Interviewer: The target is a GIY-YIG nuclease family protein from Planctomycetota: MFIQTESKAQGWRAVAILEGRGECLLYVGRSSTHVRGEYLEAYAELLEDDEKEACTAIHLQQWQGTPDAGRWQTKNELRVPERAKLARVA

The starting nanobody, numbered sequentially along its chain, is: QVQLQESGGGLVQPGGSLRLSCAASGFKFRFWQMSWVRQAPGEGREWVSSIFGNGDFTYYADSVKGRFTIARDNVKNTLYLLMDSLKSDDTAVYYCARRRVAGEAYSWGQGTQVTVSS

Predicted structure:
């Protein structure tokens, strides 16, 4: 689908909260259902292993306010994927 | 290997139009924020436009608002910049770019030259 006009931050997003590093945008879309359906694959694609270890939360956020003068508000926390334990040579 | 290959640049007259394309491969394109960045002769690189997700969210530098349109095709893994009402100030090499988070270095294509001259 082709975007017809300049879009402001309206809609929904998932962001990964990385301890000591801030946050990483995983996915943004028009509905929370769409974001919930996509964010796990985005997590796997976008985060490096050390960032996945640093990830303490994933927030589902909705834009509040006008397109030019608003903010993202956390509406829910999403499940953080459990990492497979790395094999270690002690 | 991440690859970004721009095309569609050329010489146009002021008031003319061009469509730039960027073919992307080596990553799951639909999950990445994509941007156009340009560099005029003797200048630093200037952010032009960004597009997120499936194309629902677009942002533009003030200098190009109303004249340029960023778009993406997540099936063909292609980023576009539709440029209308071109001015001499738009003369630059235009780069397709991606990054994960603010503050990280972009991955860049090779660039495509746009020259607006009478």
């Amino acid at each position: 689908m082709f975007i017809q006009t300049e879009s402001k931050a309206q809609g929904w997003r998932a962001v990964a909260i990385l301890e000591g590093r801030g946050e990483c945008l995983l996915y943004v879309g028009r509905s929370s259902t769409h974001v919930r359906g996509e964010y796990l694959e985005a997590y796997a694609e976008l985060l490096e292993d050390d960032e996945k270890e640093a990830c303490t939360a994933i927030h589902l956020q909705q834009w509040q306010g006008t397109p030019d003068a608003g903010r993202w508000q956390t509406k829910n926390e999403l499940r953080v994927p459990e990492r497979a334990k790395l094999a270690r040579v002690a | 290997q991440v690859q970004l290959q721009e095309s569609g640049g050329g010489l146009v007259q002021p008031g003319g139009s061009l469509r730039l394309s960027c073919a992307a491969s080596g990553f799951k394109f639909r999950f990445w924020q994509m941007s156009w960045v340009r560099q005029a002769p003797g200048e630093g690189r200037e952010w032009v436009s960004s597009i997120f997700g499936n194309g629902d969210f677009t942002y533009y530098a003030d200098s190009v608002k109303g004249r340029f349109t960023i778009a993406r095709d997540n099936v063909k893994n292609t980023l576009y910049l539709l440029m209308d009402s071109l001015k001499s100030d738009d003369t630059a090499v235009y780069y397709c770019a991606r990054r994960r988070v603010a503050g990280e270095a972009y991955s860049w294509g090779q660039g495509t030259q746009v020259t607006v001259s009478s």

Designer: All structures and outcomes here come from computation rather than laboratory measurement.

Interviewer: What does Asp56Glu do in the binder's CDR2?

Designer: Predicted affinity holds steady, so the starting design remains the reference, the best so far. Either acid lies against target Arg30 and forms a salt bridge with it. Glutamate adds a backbone hydrogen bond to target Ser7, without evident benefit.

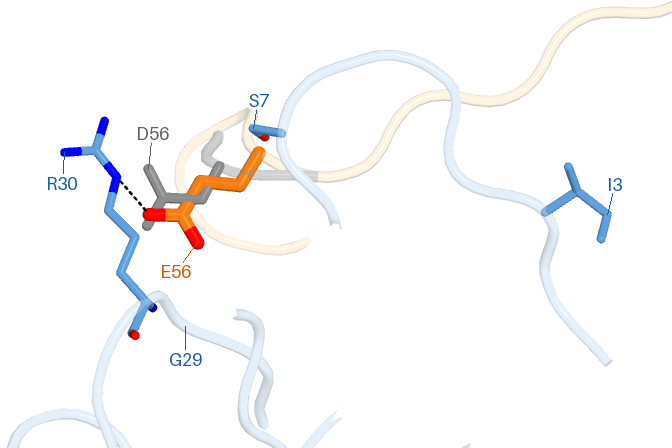
Asp56Glu near target Ser7 and Arg30, with the old side chain gray, the new one orange and target residues blue. The close-ups each come from a single predicted structure, whose polar contacts are dashed; some don't hold up in repeat predictions, and the text doesn't count them.

Interviewer: How about Lys28Pro/Phe31Asn/Tyr59Asn, across CDR1 and CDR2?

Designer: Predicted affinity falls sharply, and no reliable binding arrangement emerges. In the reference, Lys28 pairs with target Glu41, Phe31 rests on target Tyr27, Glu41, Ala42 and Glu45, and Tyr59 only grazes the surface. The damage cannot be assigned to any one substitution.

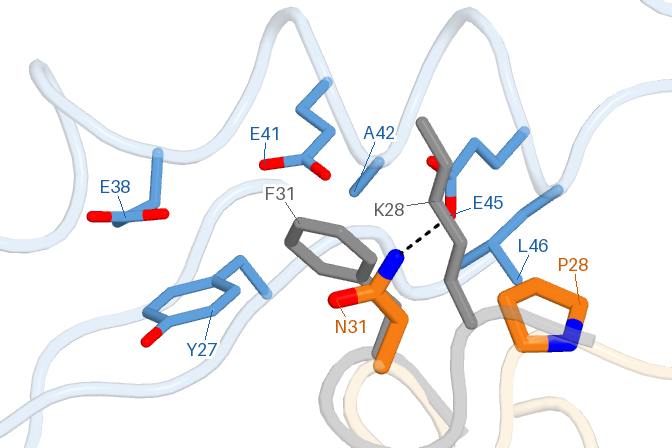
Phe31Asn and Lys28Pro beside target Tyr27, Glu41, Ala42 and Glu45.

Interviewer: And Phe31Arg alone?

Designer: It brings a large fall in predicted affinity, again with no dependable pose. A positive charge might seem suited to the target's acidic helix, but this spot probably needs a ring lying against the nonpolar parts of those side chains.

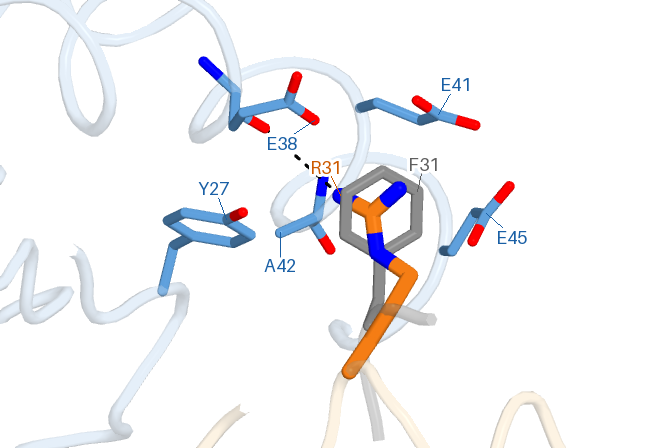
Phe31Arg with target Tyr27, Glu38, Glu41, Ala42 and Glu45.

Interviewer: What happens with Thr58Tyr in CDR2?

Designer: Predicted affinity is essentially unchanged, and threonine stays. It has no lasting target contact, and tyrosine merely brushes target Ser7. A new hydrogen bond from binder Asn54 to the backbone of target Val28 makes no clear difference.

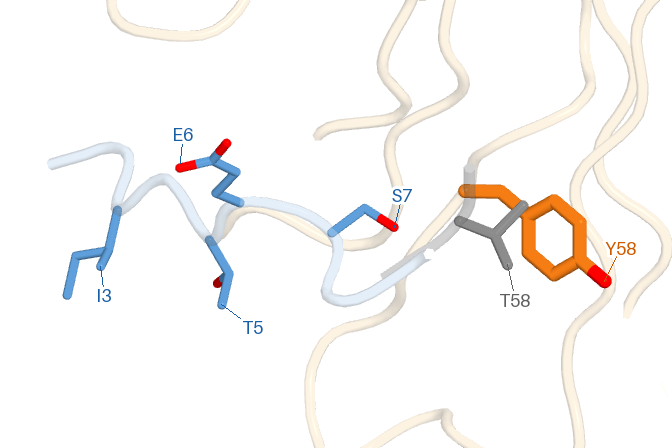
Thr58Tyr near target Thr5, Glu6 and Ser7.

Interviewer: In CDR3, what comes of Arg100Met?

Designer: Predicted affinity falls. Arginine forms a salt bridge with target Glu51 and leans on target Leu46, hydrogen bonding to its backbone. Uncharged methionine keeps none of this and the binder shifts, suggesting that arginine's polar interactions help position the loop.

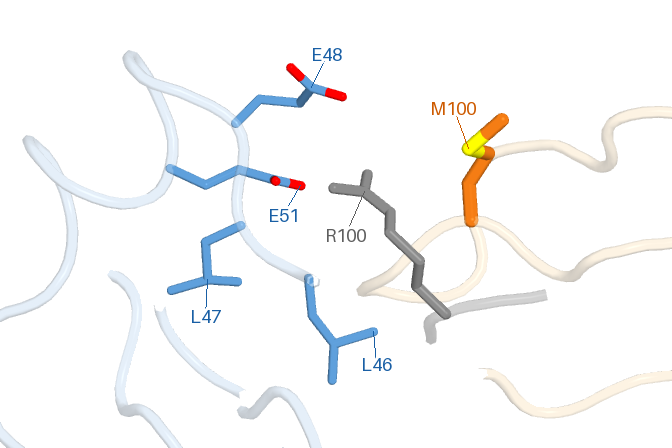
Arg100Met beside target Leu46, Glu48 and Glu51.

Interviewer: What about Phe27Lys in CDR1?

Designer: Predicted affinity falls steeply, although the phenylalanine hardly reaches target Glu45. Lysine finds no stable partner, and binder Lys28 and Trp32 lose their hydrogen bonds to that glutamate. The ring may support the loop shape that presents those neighbours.

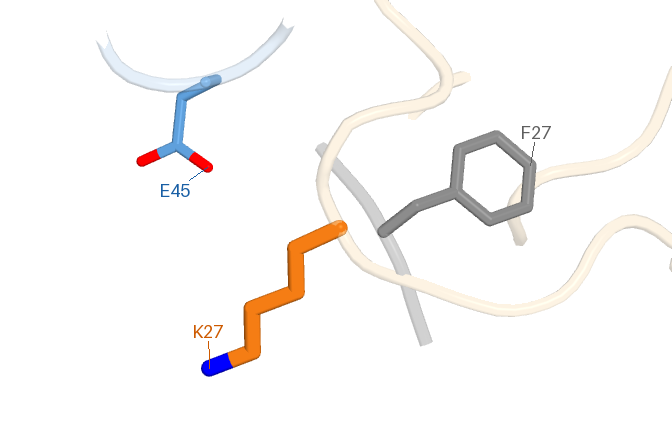
Phe27Lys with target Glu45.

Interviewer: How does the round with Arg30Tyr/Gly53Trp/Phe57Thr go?

Designer: There is a heavy fall in predicted affinity, and the binder cannot be placed with confidence. In the reference, CDR1's Arg30 pairs with target Glu38 and Glu41, while CDR2's Phe57 covers target Ala9, Gln10, Val28 and Gly29. Losing either could hurt, as could crowding from tryptophan in place of glycine.

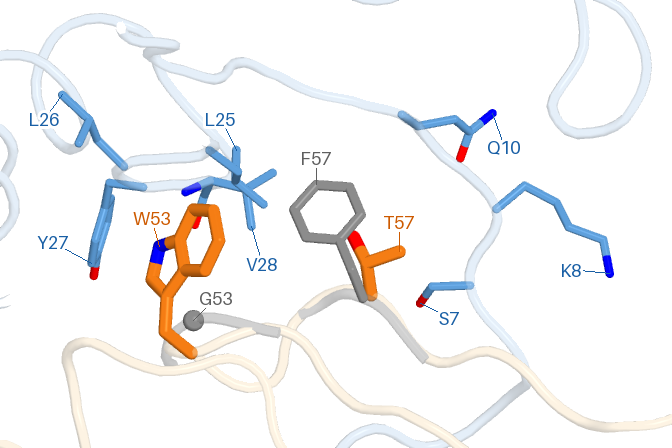
Phe57Thr and Gly53Trp laid onto the earlier design's pose, near target Gln10, Tyr27 and Val28.

Interviewer: And Gly53Asp by itself?

Designer: Predicted affinity falls. Glycine makes no steady contact, whereas aspartate touches target Tyr27 and hydrogen bonds to the backbone of target Val28, so the contacts do not explain the result. Perhaps the loop needs glycine's flexibility or small size.

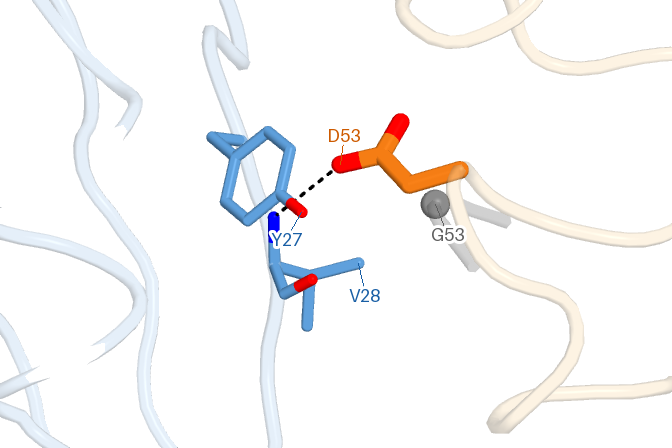
Gly53Asp beside target Tyr27 and Val28.

Interviewer: What does Val101Pro do in CDR3?

Designer: Predicted affinity rises, and this variant becomes the reference. Proline keeps valine's contact with target Cys24 and also reaches target Leu46, while binder Arg100 gains a salt bridge with target Glu48. The rigid ring plausibly settles the loop against this nonpolar patch.

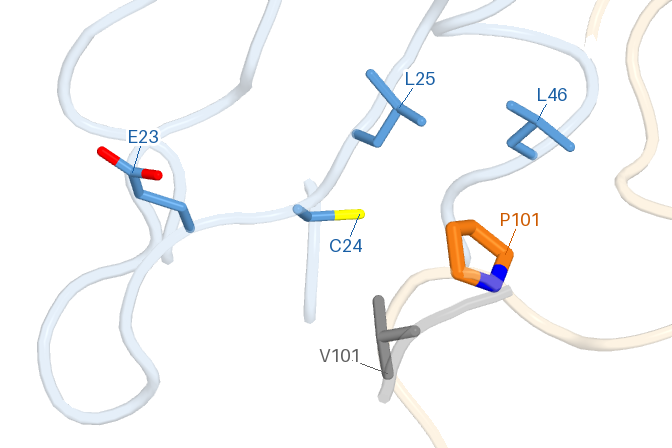
Val101Pro with target Cys24, Leu25 and Leu46.

Interviewer: On that background, how does Arg30Lys fare?

Designer: It leaves predicted affinity about level, so arginine is retained. Lysine keeps the salt bridge to target Glu38 but not the one to Glu41. The binder repositions, bringing its Trp47 against target Met1 and its Tyr59 against target Ile3, which may compensate.

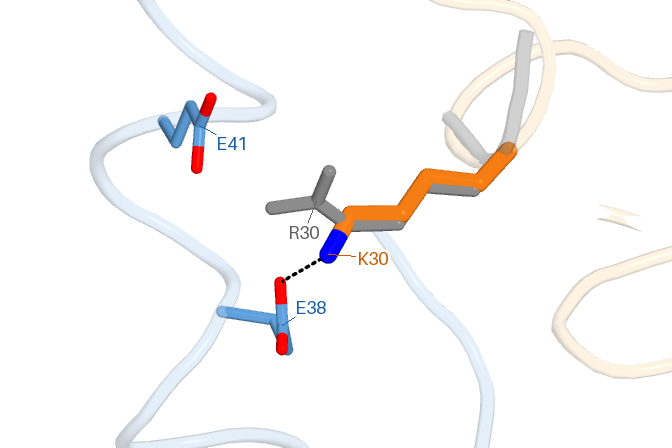
Arg30Lys facing target Glu38 and Glu41.

Interviewer: What about Pro101Ile?

Designer: With isoleucine, predicted affinity falls. Like valine, it touches target Cys24 but misses Leu46. The pose moves and binder Arg100 loses target Glu48, which supports the idea that proline's shape matters more than nonpolar bulk.

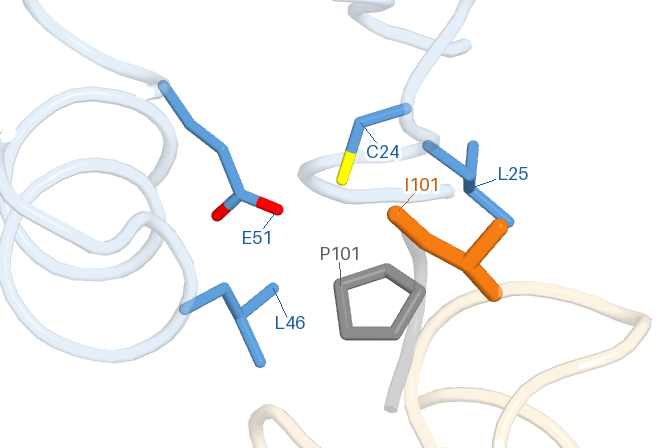
Pro101Ile near target Cys24, Leu25 and Leu46.

Interviewer: What follows from Trp32Tyr/Gly103Thr/Tyr106Phe, spanning CDR1 and CDR3?

Designer: Predicted affinity rises, and all three enter the reference. Tyr32 preserves tryptophan's contacts with target Glu45 and Leu46 and adds a hydrogen bond to the Glu45 backbone. Thr103, like glycine, has no steady partner, while Phe106 newly meets target Ile3. Binder Gln33 and Trp47 also engage target Gln4. This round alone cannot apportion the credit.

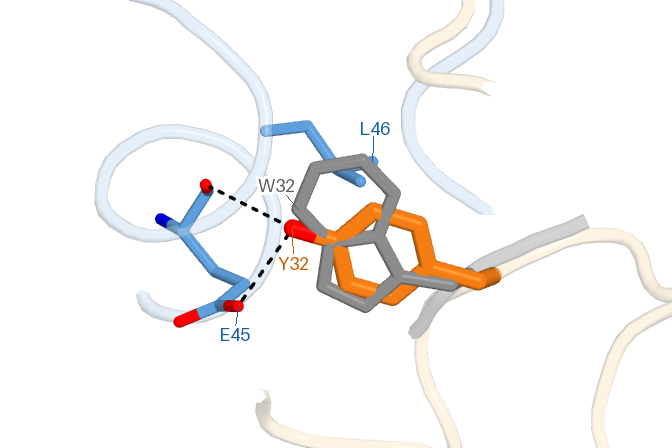
Trp32Tyr beside target Glu45 and Leu46.

Interviewer: What if Tyr32Trp reverses just one of those?

Designer: Predicted affinity scarcely moves, and Tyr32 stays. Tryptophan gives up the bond to the target backbone but still hydrogen bonds to target Glu45 and lies against it and Leu46. The preceding gain therefore probably owes more to the CDR3 substitutions.

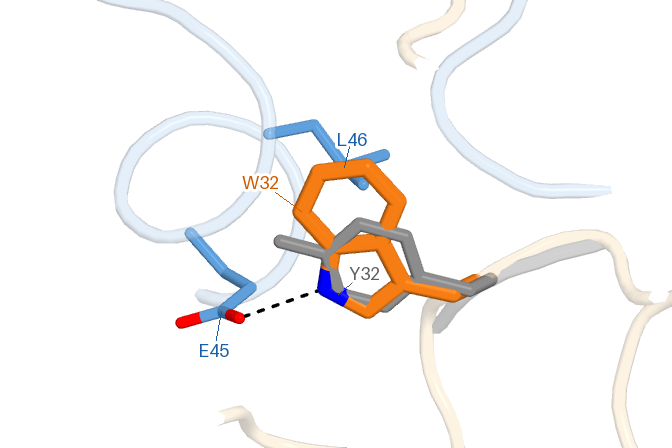
Tyr32Trp with target Glu45 and Leu46.

Interviewer: How does Arg99Leu turn out in CDR3?

Designer: It gives a rise in predicted affinity and joins the reference. Both side chains rest on target Thr5, but leucine may suit its methyl group without the cost of burying a charge. Elsewhere, binder Asn54 gains packing and a hydrogen bond with target Tyr27, and binder Phe52 trades target Thr5 for Ser7. Other contacts disappear, so the cause is uncertain.

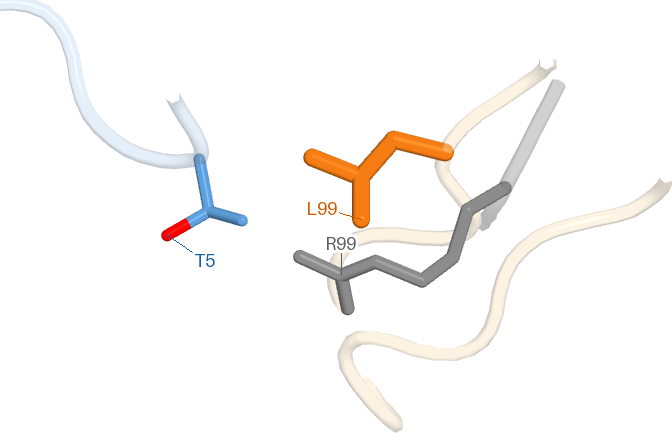
Arg99Leu next to target Thr5.

Interviewer: And Phe52Arg in CDR2?

Designer: Predicted affinity falls a long way. Phenylalanine spans target Ser7, Leu25 and Val28, whereas arginine retains only Leu25. The binder shifts, and its Gln33 loses the bond to target Gln4. This largely nonpolar patch seems a poor home for a charge.

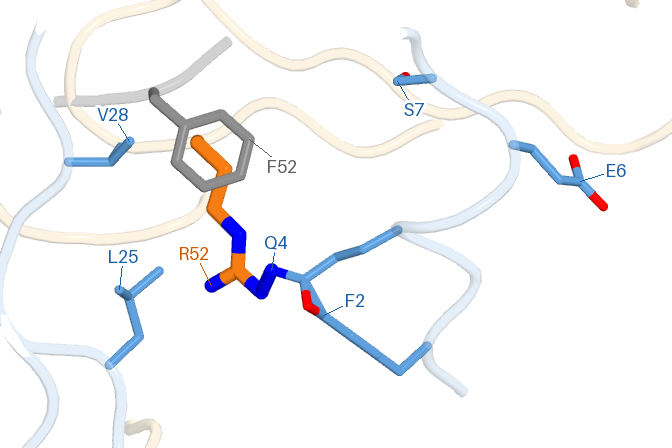
Phe52Arg among target Ser7, Leu25 and Val28.

Interviewer: What is the effect of Asn54Phe/Ala102Tyr/Phe106Tyr, in CDR2 and CDR3?

Designer: Predicted affinity falls sharply. Phe54 touches target Tyr27 and His34 but cannot make asparagine's hydrogen bonds to Tyr27 and the Val28 backbone. Position 102 exchanges target Glu51 for Leu18 and Cys24, and position 106 lets go of target Ile3 and Thr5 as the pose changes. Any of these substitutions could be responsible.

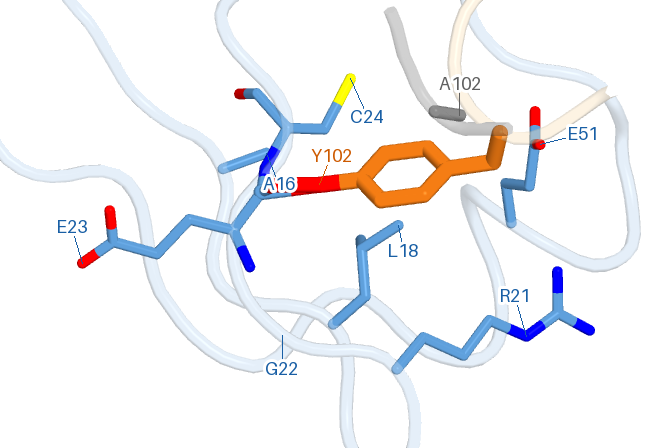
Ala102Tyr near target Leu18, Cys24 and Glu51.

Interviewer: Which design ranks highest overall?

Designer: The one carrying Trp32Tyr/Arg99Leu/Val101Pro/Gly103Thr/Tyr106Phe, with a confidently modelled interface and predicted affinity far above the start: QVQLQESGGGLVQPGGSLRLSCAASGFKFRFYQMSWVRQAPGEGREWVSSIFGNGDFTYYADSVKGRFTIARDNVKNTLYLLMDSLKSDDTAVYYCARLRPATEAFSWGQGTQVTVSS

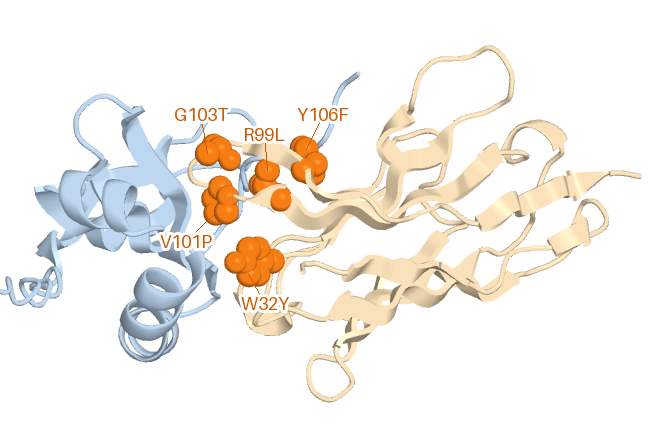
The whole final complex, with the target pale blue, the binder pale orange and side chains that differ from the start as orange spheres.

Interviewer: So what does this target want from a binder?

Designer: The predictions favor positive side chains at binder positions 28, 30 and 100, facing the target's glutamates. Along its acidic helix they also favor phenylalanine at binder position 31 and a hydrogen-bonding aromatic, tyrosine or tryptophan, at 32.

The target's strands are best matched by binder Phe52 and Pro101, accompanied by Phe57 and the hydrogen bonds of Asn54. Near target Ile3 and Thr5, the favored design offers nonpolar Leu99 and Phe106, with framework Val37, Trp47 and Trp108 alongside. The evidence for positions 28, 54, 57 and 106 is less direct, since they change only in combinations.

The predictions argue against putting charges in place of binder Phe27, Phe31, Phe52 or Gly53, replacing Arg100 with methionine, or exchanging Pro101 for a branched side chain. Binder Phe27 and Gly53 appear worth keeping despite little direct contact, probably because they shape the loops that carry the interface.